# A nanobody on a peptidoglycan hydrolase-like protein: variants to work through

The target is a peptidoglycan hydrolase-like protein with a peptidoglycan-binding domain, from Bacillaceae; the sequence may be one domain of it.

Target sequence: MILRHGDRGKNVEQLQEDLLTLGENLPNYGADGHFGDETEAAVRSFQSRHNLHVDGVVGPETFGQIERLLAADEELYRVQVGAFSTRENAETIEEQLKNDGYDTYIVKG

The binder is a nanobody of 125 residues, numbered straight along the chain.

Starting binder sequence: QVQLQESGGGLVQAGGSLRLSCAASGGKYPLRTMGWFRQAPGKEREFVAASVGSRGTPYYADSVRGRFTISRDNAKNTVYLEMNSLKPEDTAVYYCAADRYFLDEPDEPENYPFWGQGTQVTVSS

This is the structural model for those sequences.
Amino acid sequence: MILRHGDRGKNVEQLQEDLLTLGENLPNYGADGHFGDETEAAVRSFQSRHNLHVDGVVGPETFGQIERLLAADEELYRVQVGAFSTRENAETIEEQLKNDGYDTYIVKG
Amino acid sequence: QVQLQESGGGLVQAGGSLRLSCAASGGKYPLRTMGWFRQAPGKEREFVAASVGSRGTPYYADSVRGRFTISRDNAKNTVYLEMNSLKPEDTAVYYCAADRYFLDEPDEPENYPFWGQGTQVTVSS
Repeated sequence: MILRHGDRGKNVEQLQEDLLTLGENLPNYGADGHFGDETEAAVRSFQSRHNLHVDGVVGPETFGQIERLLAADEELYRVQVGAFSTRENAETIEEQLKNDGYDTYIVKG
Repeated sequence: QVQLQESGGGLVQAGGSLRLSCAASGGKYPLRTMGWFRQAPGKEREFVAASVGSRGTPYYADSVRGRFTISRDNAKNTVYLEMNSLKPEDTAVYYCAADRYFLDEPDEPENYPFWGQGTQVTVSS
């Protein structure tokens, strides 16, 4: 699949969201589903920063780099081990997990 | 990172049927394309079928059209391959593949970043 200047639709919108997630700028139009000058500039910037062929066209090489970086950018998987009405009860479980070598924290929500 | 897990493979006699499943998990972003490829020993990986978009527009290789049916359960993030009228030449490892994009060439394996480990289908004569 190739995305380039003039393309429109949901794939362009997804590309724009990926570029924003990965630190590029789309200051005027954002992820609007229209591959215009702003999106092309962001693609060229992305390609340059990651030592890709800089042509402003998103092909397999550029898509591959996007997927690799998104995998590295994923949030930590969090395991909530319980929910308690008092902080004391949550702290009891936290201490047990810390003694077993886990890094833990408590969230009130 | 998306993980794909195939199931439903096995041994079946010619003329028989199997249903393969591929469940996706672990990813932060939705999958827009899911498909099936297969590889027999000593052969290139070949396209079987794909489901593109939320409506699940089906695509089939000519060799399976009319015998295989792809379907998708978006609520379960699962794609299915109903295989009917199986032939010995359908014997292969079947791989699930997926992409976050709406592929216009879903028959090209190079377009898919995510792959399952495969499930063996053996069709005896």

The site lies mostly on target helices, with M1 in a loop beside them. It offers two kinds of surface. One is largely nonpolar, built from M1, L15 and F63, with the polar N11 and Q14 close by. The other is acidic, with D18, E67 and E74.

The starting binder meets this site mainly through its CDR3 loop. Binder Y101 packs on M1, N11, Q14, L15 and F63, and hydrogen-bonds to D18 and to the backbone of L15. Binder R100 forms salt bridges with D18 and E67. Binder F102 packs on K10 and N11, N111 hydrogen-bonds to the backbone of M1, and P113 packs on E67. Binder D99 sits near E67, which carries the same charge. Outside CDR3, Y29 packs on L70 and the backbone of Q1 hydrogen-bonds to E74.

Structures and outcomes here are all computed by a structure prediction model, not measured, and real binding may differ.

Each variant is built on the template, the best design so far. Its mutations join the template only if it is predicted to bind better. Try to answer each question before reading on.

## P58->A + F102->W

Binder P58, in CDR2, has no steady contact with the target. Binder F102, in CDR3, packs on target K10 and N11, and its backbone hydrogen-bonds to N11. Might the P58->A + F102->W variant be expected to bind the target more poorly?

Prediction: No; it should bind far better, and both mutations join the template. W102 keeps all of F102's contacts, A58 still touches nothing, and binder R32 gains a hydrogen bond to target Q14. Tryptophan's larger aromatic surface may help at 102, but the two mutations came together, so neither can be credited alone.

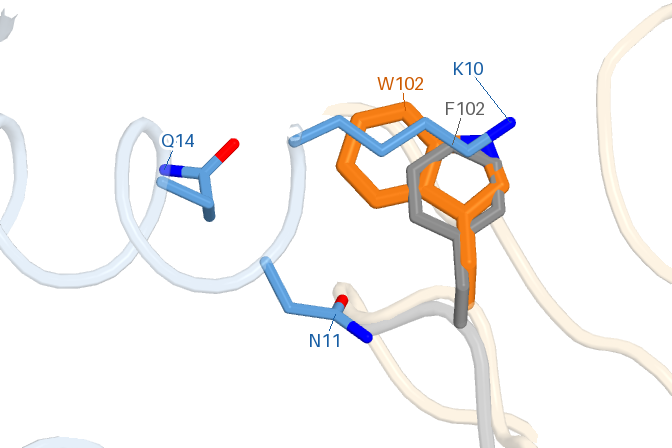
Close-up of F102->W, with the old side chain in gray, the new one in orange and target residues K10, N11 and Q14 in blue. Throughout, dashed lines are the polar contacts of just the one model drawn; some don't hold up in repeat predictions, and the text doesn't count them.

## R32->W + F114->W

Binder R32, in CDR1, now hydrogen-bonds to target Q14. Binder F114, late in CDR3, packs on target E67. Is the binder predicted to bind the target better with R32->W + F114->W?

Prediction: No, far worse, so the template stays as it was. The model finds no placement it trusts, so the new contacts are unknown. Tryptophan is bulky and uncharged, and may be a poor stand-in for arginine at 32, though the pair leaves the blame unassigned.

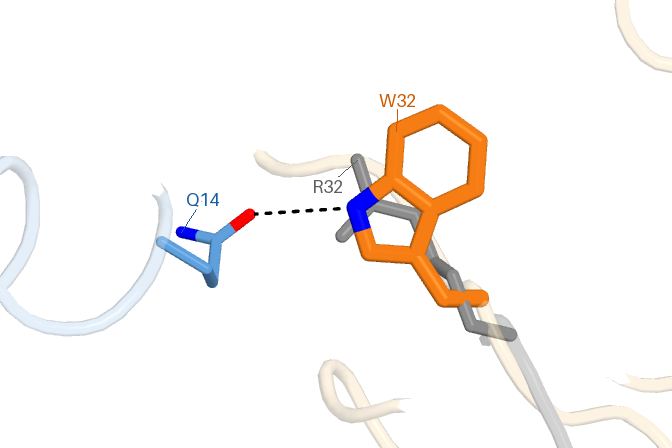
Close-up of R32->W, with target residue Q14.

## W102->P

Binder W102 packs on target K10 and N11 and holds N11 through its backbone. Judge the W102->P variant: does predicted binding to the target drop?

Prediction: Yes, it drops a long way, and W102 stays. No reliable pose emerges to show what P102 would touch. Proline lacks a broad aromatic side chain, which probably leaves little to cover K10 and N11.

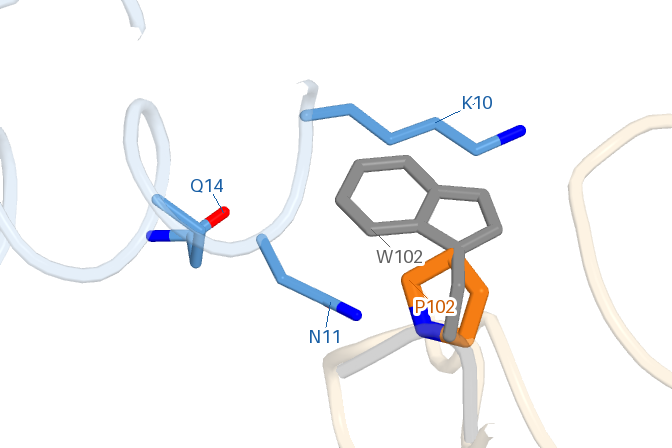
Close-up of W102->P, the variant laid onto the earlier design's pose, with target residues K10, N11 and Q14.

## G26->S + R100->I + N111->Y

Binder G26, in CDR1, only grazes target E74. Binder R100 makes salt bridges with target D18 and E67, and N111 hydrogen-bonds to the backbone of target M1. Might the G26->S + R100->I + N111->Y variant be expected to bind the target more poorly?

Prediction: Yes, much poorer binding is expected, and the template is unchanged. The model cannot place this variant with confidence. Isoleucine has no charge to answer the two acids, which is a likely part of the loss, but three mutations at once hide each one's share.

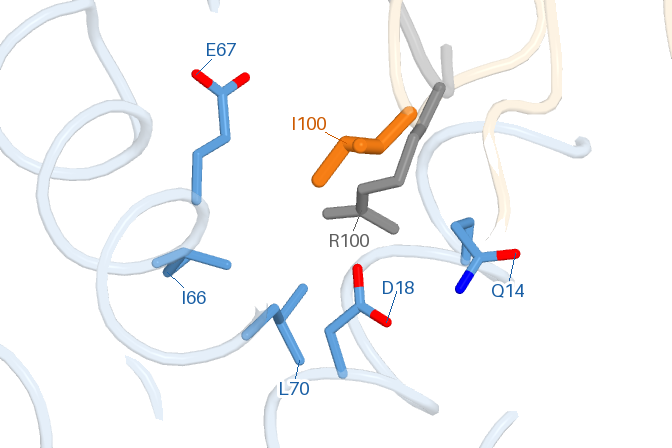
Close-up of R100->I, with target residues Q14, D18, I66, E67 and L70.

## R100->Y

Here the arginine is tested alone. Binder R100 still bridges target D18 and E67. Is the binder predicted to bind the target better with R100->Y?

Prediction: No, far worse, and R100 is kept. Again there is no pose to rely on. Tyrosine is polar and aromatic but neutral, so the likely reason is the missing positive charge opposite D18 and E67.

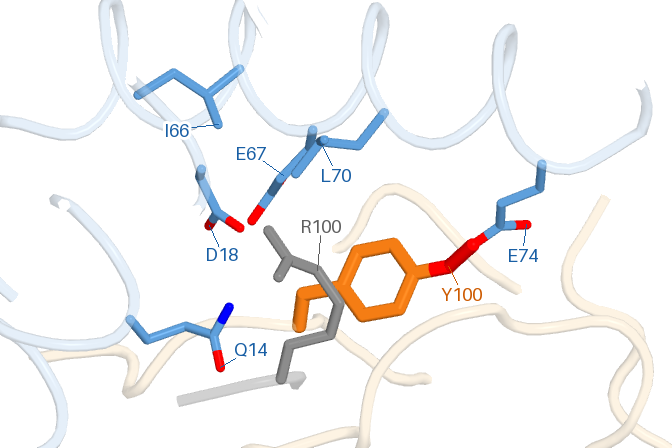
Close-up of R100->Y, with target residues Q14, D18, I66, E67, L70 and E74.

## P113->Y

Binder P113, near the end of CDR3, packs on target E67. Judge the P113->Y variant: does predicted binding to the target drop?

Prediction: No, it climbs, and Y113 joins the template. Y113 packs on target G64 as well as E67. Binder R100 now packs on E67 in addition to its salt bridges, and binder D99 no longer sits close to that like-charged residue. The larger aromatic side chain probably covers more of the target than proline did.

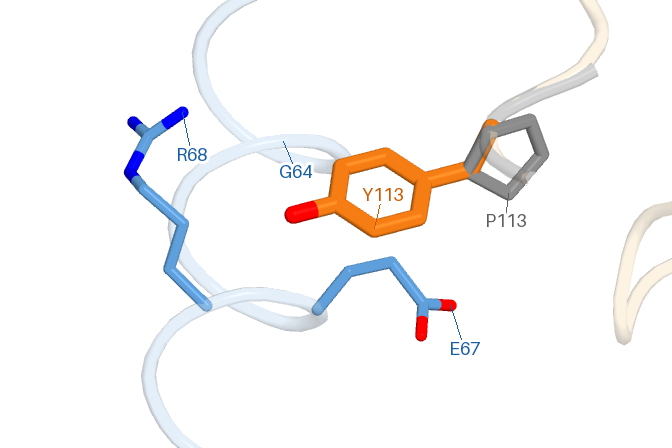
Close-up of P113->Y, with target residues G64, E67 and R68.

## R55->G + E105->D + P109->L

None of these three binder residues has a steady contact with the target: R55 lies in CDR2, E105 and P109 in CDR3. Might the R55->G + E105->D + P109->L variant be expected to bind the target more poorly?

Prediction: No; it should bind better, and all three mutations enter the template. Yet D105 merely brushes target M1, while G55 and L109 touch nothing steadily. The contacts don't explain the gain, and nothing here shows which mutation brings it.

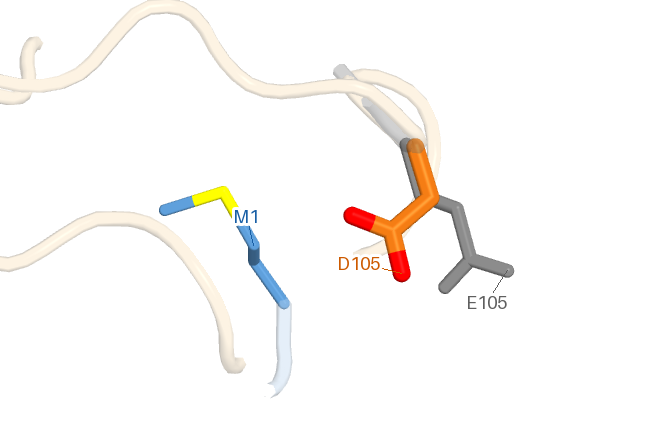
Close-up of E105->D, with target residue M1.

## R100->K + Y101->G + D105->R

Binder R100 bridges target D18 and E67 and packs on E67. Binder Y101 packs on target M1, N11, Q14, L15 and F63, with hydrogen bonds to D18 and the backbone of L15. Binder D105 grazes M1. Is the binder predicted to bind the target better with R100->K + Y101->G + D105->R?

Prediction: No, far worse, and the template holds. The model offers no trustworthy pose. Lysine keeps the positive charge, but glycine has no side chain to replace Y101's many contacts, a plausible main cause that this combination cannot prove.

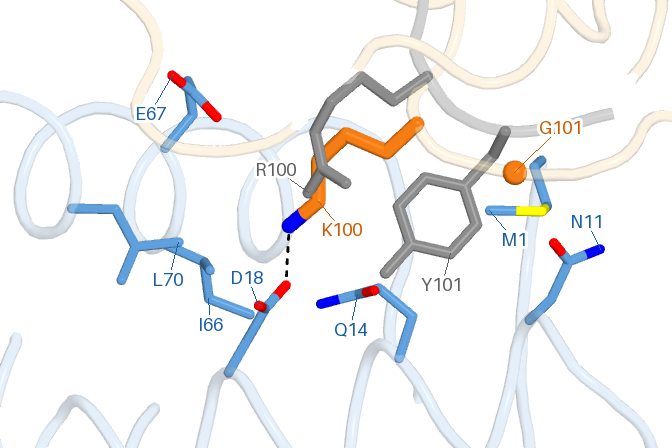
Close-up of R100->K and Y101->G, with target residues M1, N11, Q14, D18, I66, E67 and L70.

## K28->Y + Y113->G + F114->Y

Binder K28, in CDR1, packs on target E74. Binder Y113 packs on target G64 and E67, and F114 just reaches E67. Judge the K28->Y + Y113->G + F114->Y variant: does predicted binding to the target drop?

Prediction: Yes, it drops sharply, and none of the three is kept. Y28 turns to target R78, packing on it and hydrogen-bonding to it, and Y114 hydrogen-bonds to E67. G113 touches nothing steadily. Elsewhere, binder R32 loses Q14, R100 no longer packs on E67, and Y101 loses its bond to the L15 backbone. Glycine's missing side chain at 113 may contribute, but the three effects are not separated.

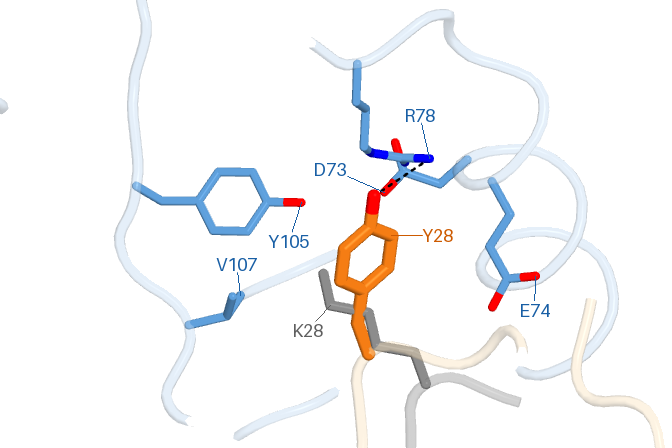
Close-up of K28->Y, with target residues D73, E74, R78, Y105 and V107.

## W102->N

Binder W102 packs on target K10 and N11, and its backbone hydrogen-bonds to N11. Might the W102->N variant be expected to bind the target more poorly?

Prediction: Yes, far poorer binding is expected, and W102 remains. N102 keeps the backbone hydrogen bond to N11 but loses the packing on K10 and N11. Asparagine is small and not aromatic, so the backbone bond alone is probably not enough here.

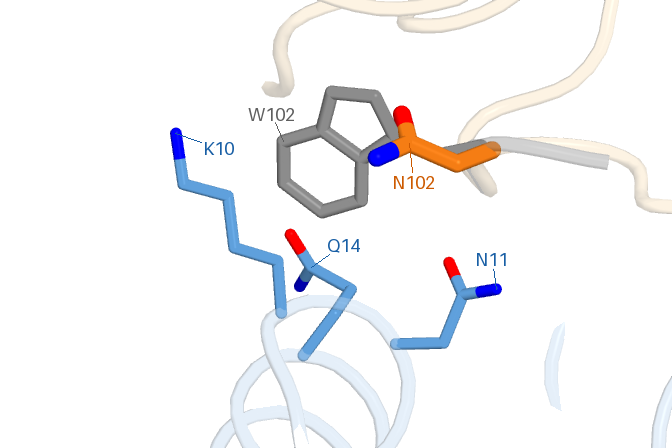
Close-up of W102->N, with target residues K10, N11 and Q14.

## D99->A

Binder D99, at the start of CDR3, has no steady contact in the current template. Is the binder predicted to bind the target better with D99->A?

Prediction: No, about the same, so D99 stays. A99 also touches nothing steadily, while binder E110 newly packs on target P60. A residue without contacts probably has little to lose when it is trimmed.

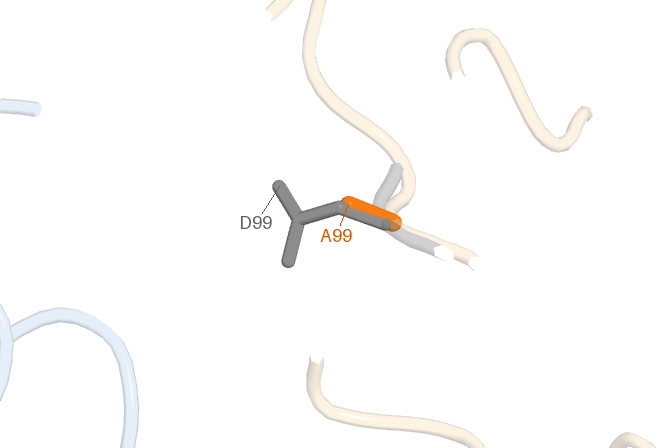
Close-up of D99->A, where no target residue is close enough to be drawn.

## G27->E + Y101->W + D104->G

Binder G27, in CDR1, grazes target E74. Binder Y101 holds its broad set of contacts around target M1, L15 and F63, with hydrogen bonds to D18 and the L15 backbone. Binder D104 packs on M1. Judge the G27->E + Y101->W + D104->G variant: does predicted binding to the target drop?

Prediction: Yes, it drops steeply, and the template is unchanged. With no dependable pose, the new contacts can't be read. Tryptophan lacks tyrosine's hydroxyl, which may matter at 101, but this trio cannot isolate it.

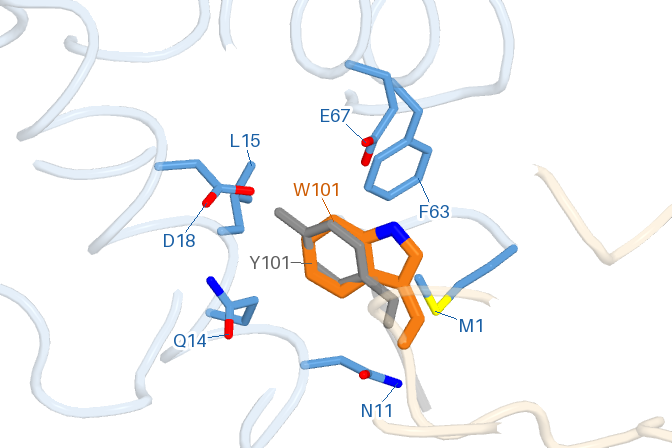
Close-up of Y101->W, with target residues M1, N11, Q14, L15, D18, F63 and E67.

## L103->Y

Binder L103, in CDR3, packs on target M1. Might the L103->Y variant be expected to bind the target more poorly?

Prediction: Yes, far poorer binding is expected, and L103 stays. Y103 still packs on M1, and binder Q1 even gains packing on target A71. The contacts don't account for so large a loss.

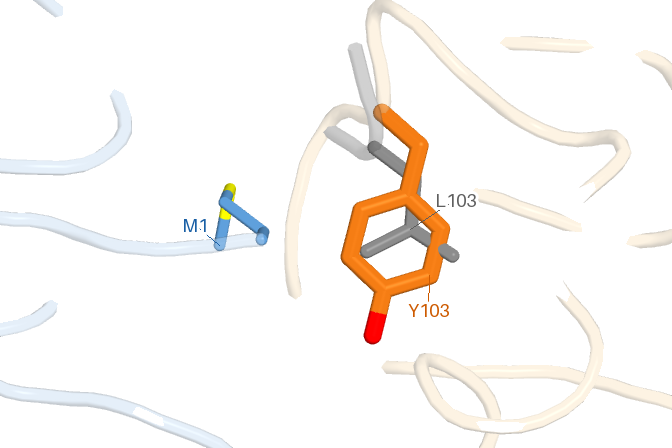
Close-up of L103->Y, with target residue M1.

## Y101->T

Now binder Y101 changes alone, giving up a side chain that packs on five target residues and hydrogen-bonds to D18 and the L15 backbone. Is the binder predicted to bind the target better with Y101->T?

Prediction: No, far worse, and Y101 is retained. T101 packs only on target M1, and binder L103 loses its own packing there. There are gains: binder K28 forms a salt bridge with target D73, the backbone of R100 hydrogen-bonds to Q14, and W102 packs on Q14. They evidently don't compensate in the prediction. Threonine has a hydroxyl but no ring, so lost aromatic surface is the likely reason.

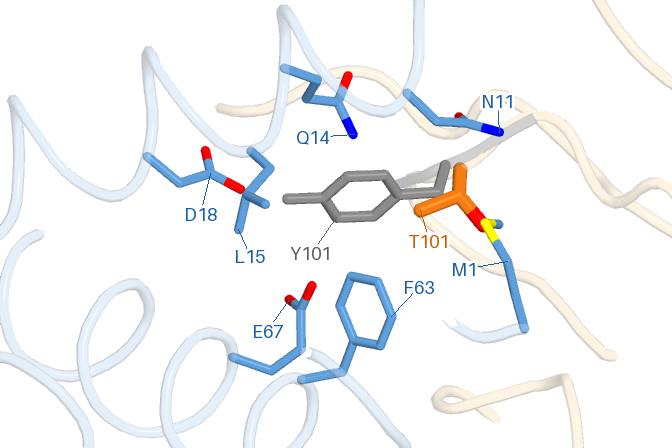
Close-up of Y101->T, with target residues M1, N11, Q14, L15, D18, F63 and E67.

## D104->E

Binder D104, in CDR3, packs on target M1. Judge the D104->E variant: does predicted binding to the target drop?

Prediction: No, it holds steady, so D104 is kept. E104 makes only light contact with M1 and N11. The two side chains share a charge and differ little in size, which may be why the change is tolerated.

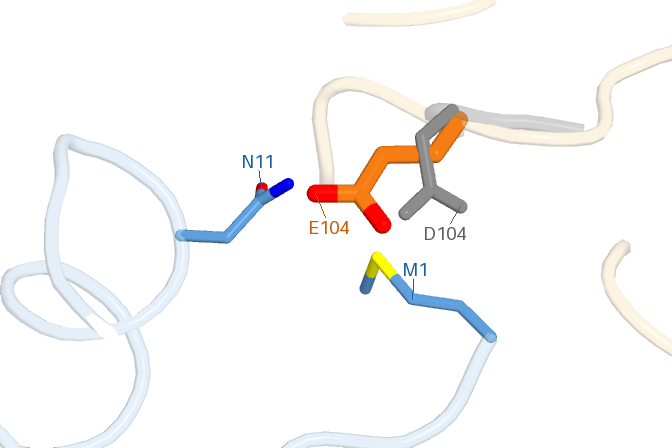
Close-up of D104->E, with target residues M1 and N11.

## Y113->Q

Binder Y113 packs on target G64 and E67. Might the Y113->Q variant be expected to bind the target more poorly?

Prediction: Yes, poorer binding is expected, and Y113 stays. Q113 packs on target F63 and E67 but loses G64. Binder E110 gains packing on P60, and F114 on E67. Glutamine is polar and has no ring, so it probably covers this surface less well than tyrosine.

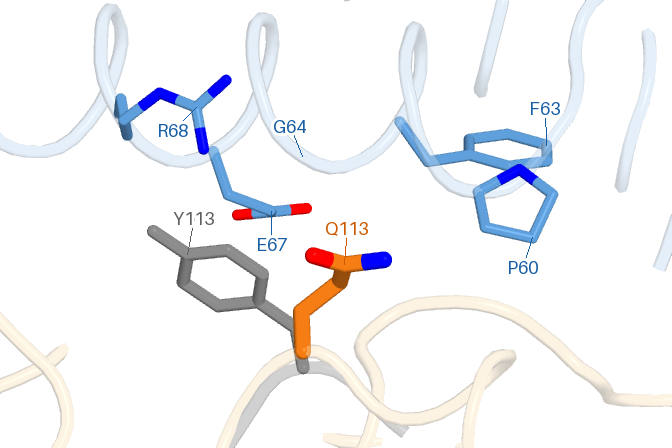
Close-up of Y113->Q, with target residues P60, F63, G64, E67 and R68.

## G26->N + R100->F + Y101->L

Binder G26 grazes target E74. Binder R100 bridges D18 and E67, and Y101 makes its usual packing and hydrogen bonds. Is the binder predicted to bind the target better with G26->N + R100->F + Y101->L?

Prediction: No, far worse, and the template stands. The whole pose shifts. F100 packs on target E67 without a salt bridge, L101 packs on M1, L3, N11 and F63 without hydrogen bonds, and N26 touches nothing steadily. Binder K28 reaches A71, Y29 hydrogen-bonds to D18 and R32 packs on Q14, while N111 loses the M1 backbone and Y113 loses E67. Both replacements in CDR3 are nonpolar, so lost charge and polarity probably matter, in shares that can't be told apart.

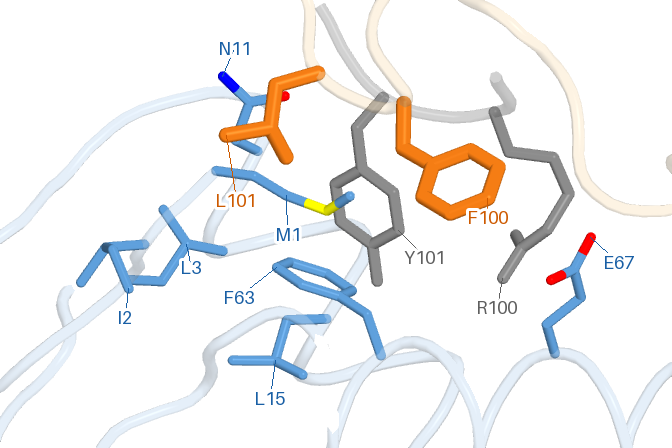
Close-up of R100->F and Y101->L, with target residues M1, I2, L3, N11, L15, F63 and E67.

## G27->R + R100->I + L103->N

Binder G27 grazes target E74, R100 bridges D18 and E67, and L103 packs on M1. Judge the G27->R + R100->I + L103->N variant: does predicted binding to the target drop?

Prediction: Yes, it drops heavily, and nothing is carried forward. The model gives no pose worth reading. Isoleucine again removes the positive charge facing D18 and E67, a likely contributor among three untested shares.

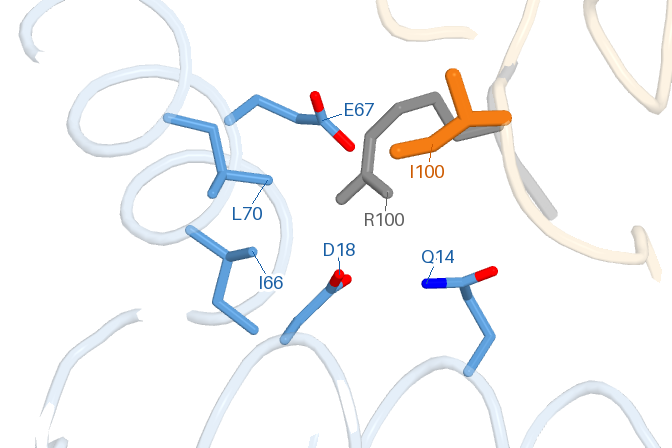
Close-up of R100->I, the variant laid onto the earlier design's pose, with target residues Q14, D18, I66, E67 and L70.

## Y101->W

Binder Y101 packs on target M1, N11, Q14, L15 and F63, and hydrogen-bonds to D18 and the L15 backbone. Might the Y101->W variant, with this mutation alone, be expected to bind the target more poorly?

Prediction: Yes, far poorer binding is expected, and Y101 stays. W101 packs on the same five target residues and hydrogen-bonds to E67, but the bonds to D18 and the L15 backbone are gone. Binder R32 also loses Q14, and Y113 loses G64. Tryptophan has the aromatic surface but no hydroxyl, so packing alone is probably not enough.

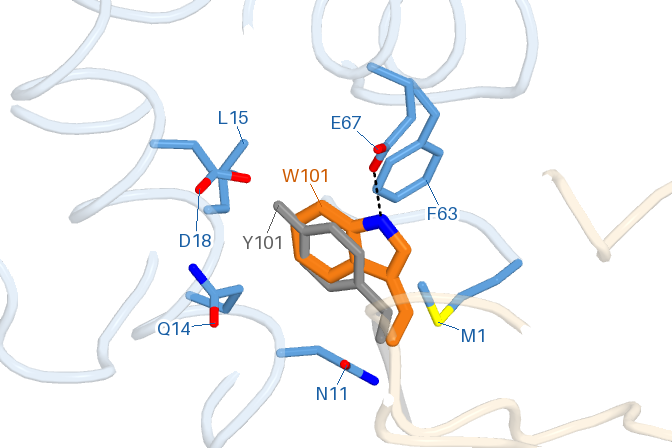
Close-up of Y101->W, with target residues M1, N11, Q14, L15, D18, F63 and E67.

## The best design

The best design is the template as it now stands: the starting binder with R55->G, P58->A, F102->W, E105->D, P109->L and P113->Y. It is predicted to bind far better than the start, and its modelled interface is confident.

Final binder sequence: QVQLQESGGGLVQAGGSLRLSCAASGGKYPLRTMGWFRQAPGKEREFVAASVGSGGTAYYADSVRGRFTISRDNAKNTVYLEMNSLKPEDTAVYYCAADRYWLDDPDELENYYFWGQGTQVTVSS

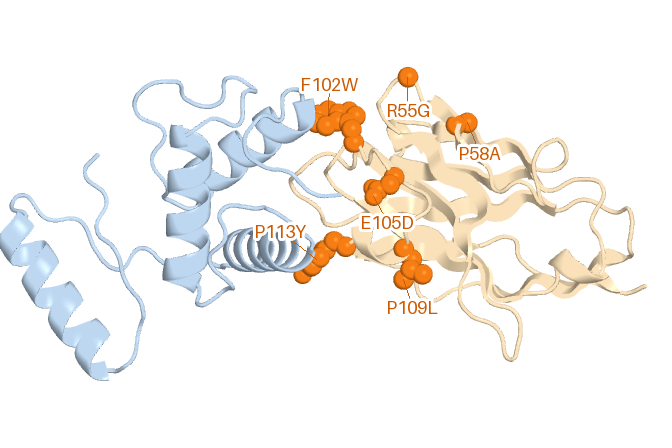
The whole final complex, with the target in pale blue, the binder in pale orange and the side chains that differ from the start as orange spheres.

## What this target wants from a binder

The predictions favor a CDR3 that combines aromatic packing with a well-placed positive charge.

Position 101 carries the widest contact and favors tyrosine. Threonine and tryptophan, each tried alone, are both predicted to be far worse, which suggests that the ring and the hydroxyl are needed together. Position 100 favors arginine, facing target D18 and E67. Neutral tyrosine fails there on its own, and isoleucine and phenylalanine fail in company. Lysine was tried only beside the loss of Y101, so it remains an open question.

Position 102 favors a large aromatic side chain over target K10 and N11. Proline and asparagine each do far worse alone, while the step from phenylalanine to tryptophan came with P58->A and is less certain. Position 113 favors tyrosine against target G64 and E67, ahead of both proline and glutamine in single changes.

At 103, leucine beside target M1 is worth keeping, since tyrosine is predicted to be far worse for reasons the contacts don't show. Position 104 accepts aspartate or glutamate, and 99 tolerates alanine. R32 and N111 make useful-looking polar contacts, but they were changed only alongside other residues, so their worth is unproven.

The main things to avoid are removing the charge at 100, giving up either the ring or the hydroxyl at 101, and putting small or nonaromatic side chains at 102. The gain from R55->G, E105->D and P109->L is a reminder that positions with little or no target contact can still matter in the prediction, even when the interface doesn't say why.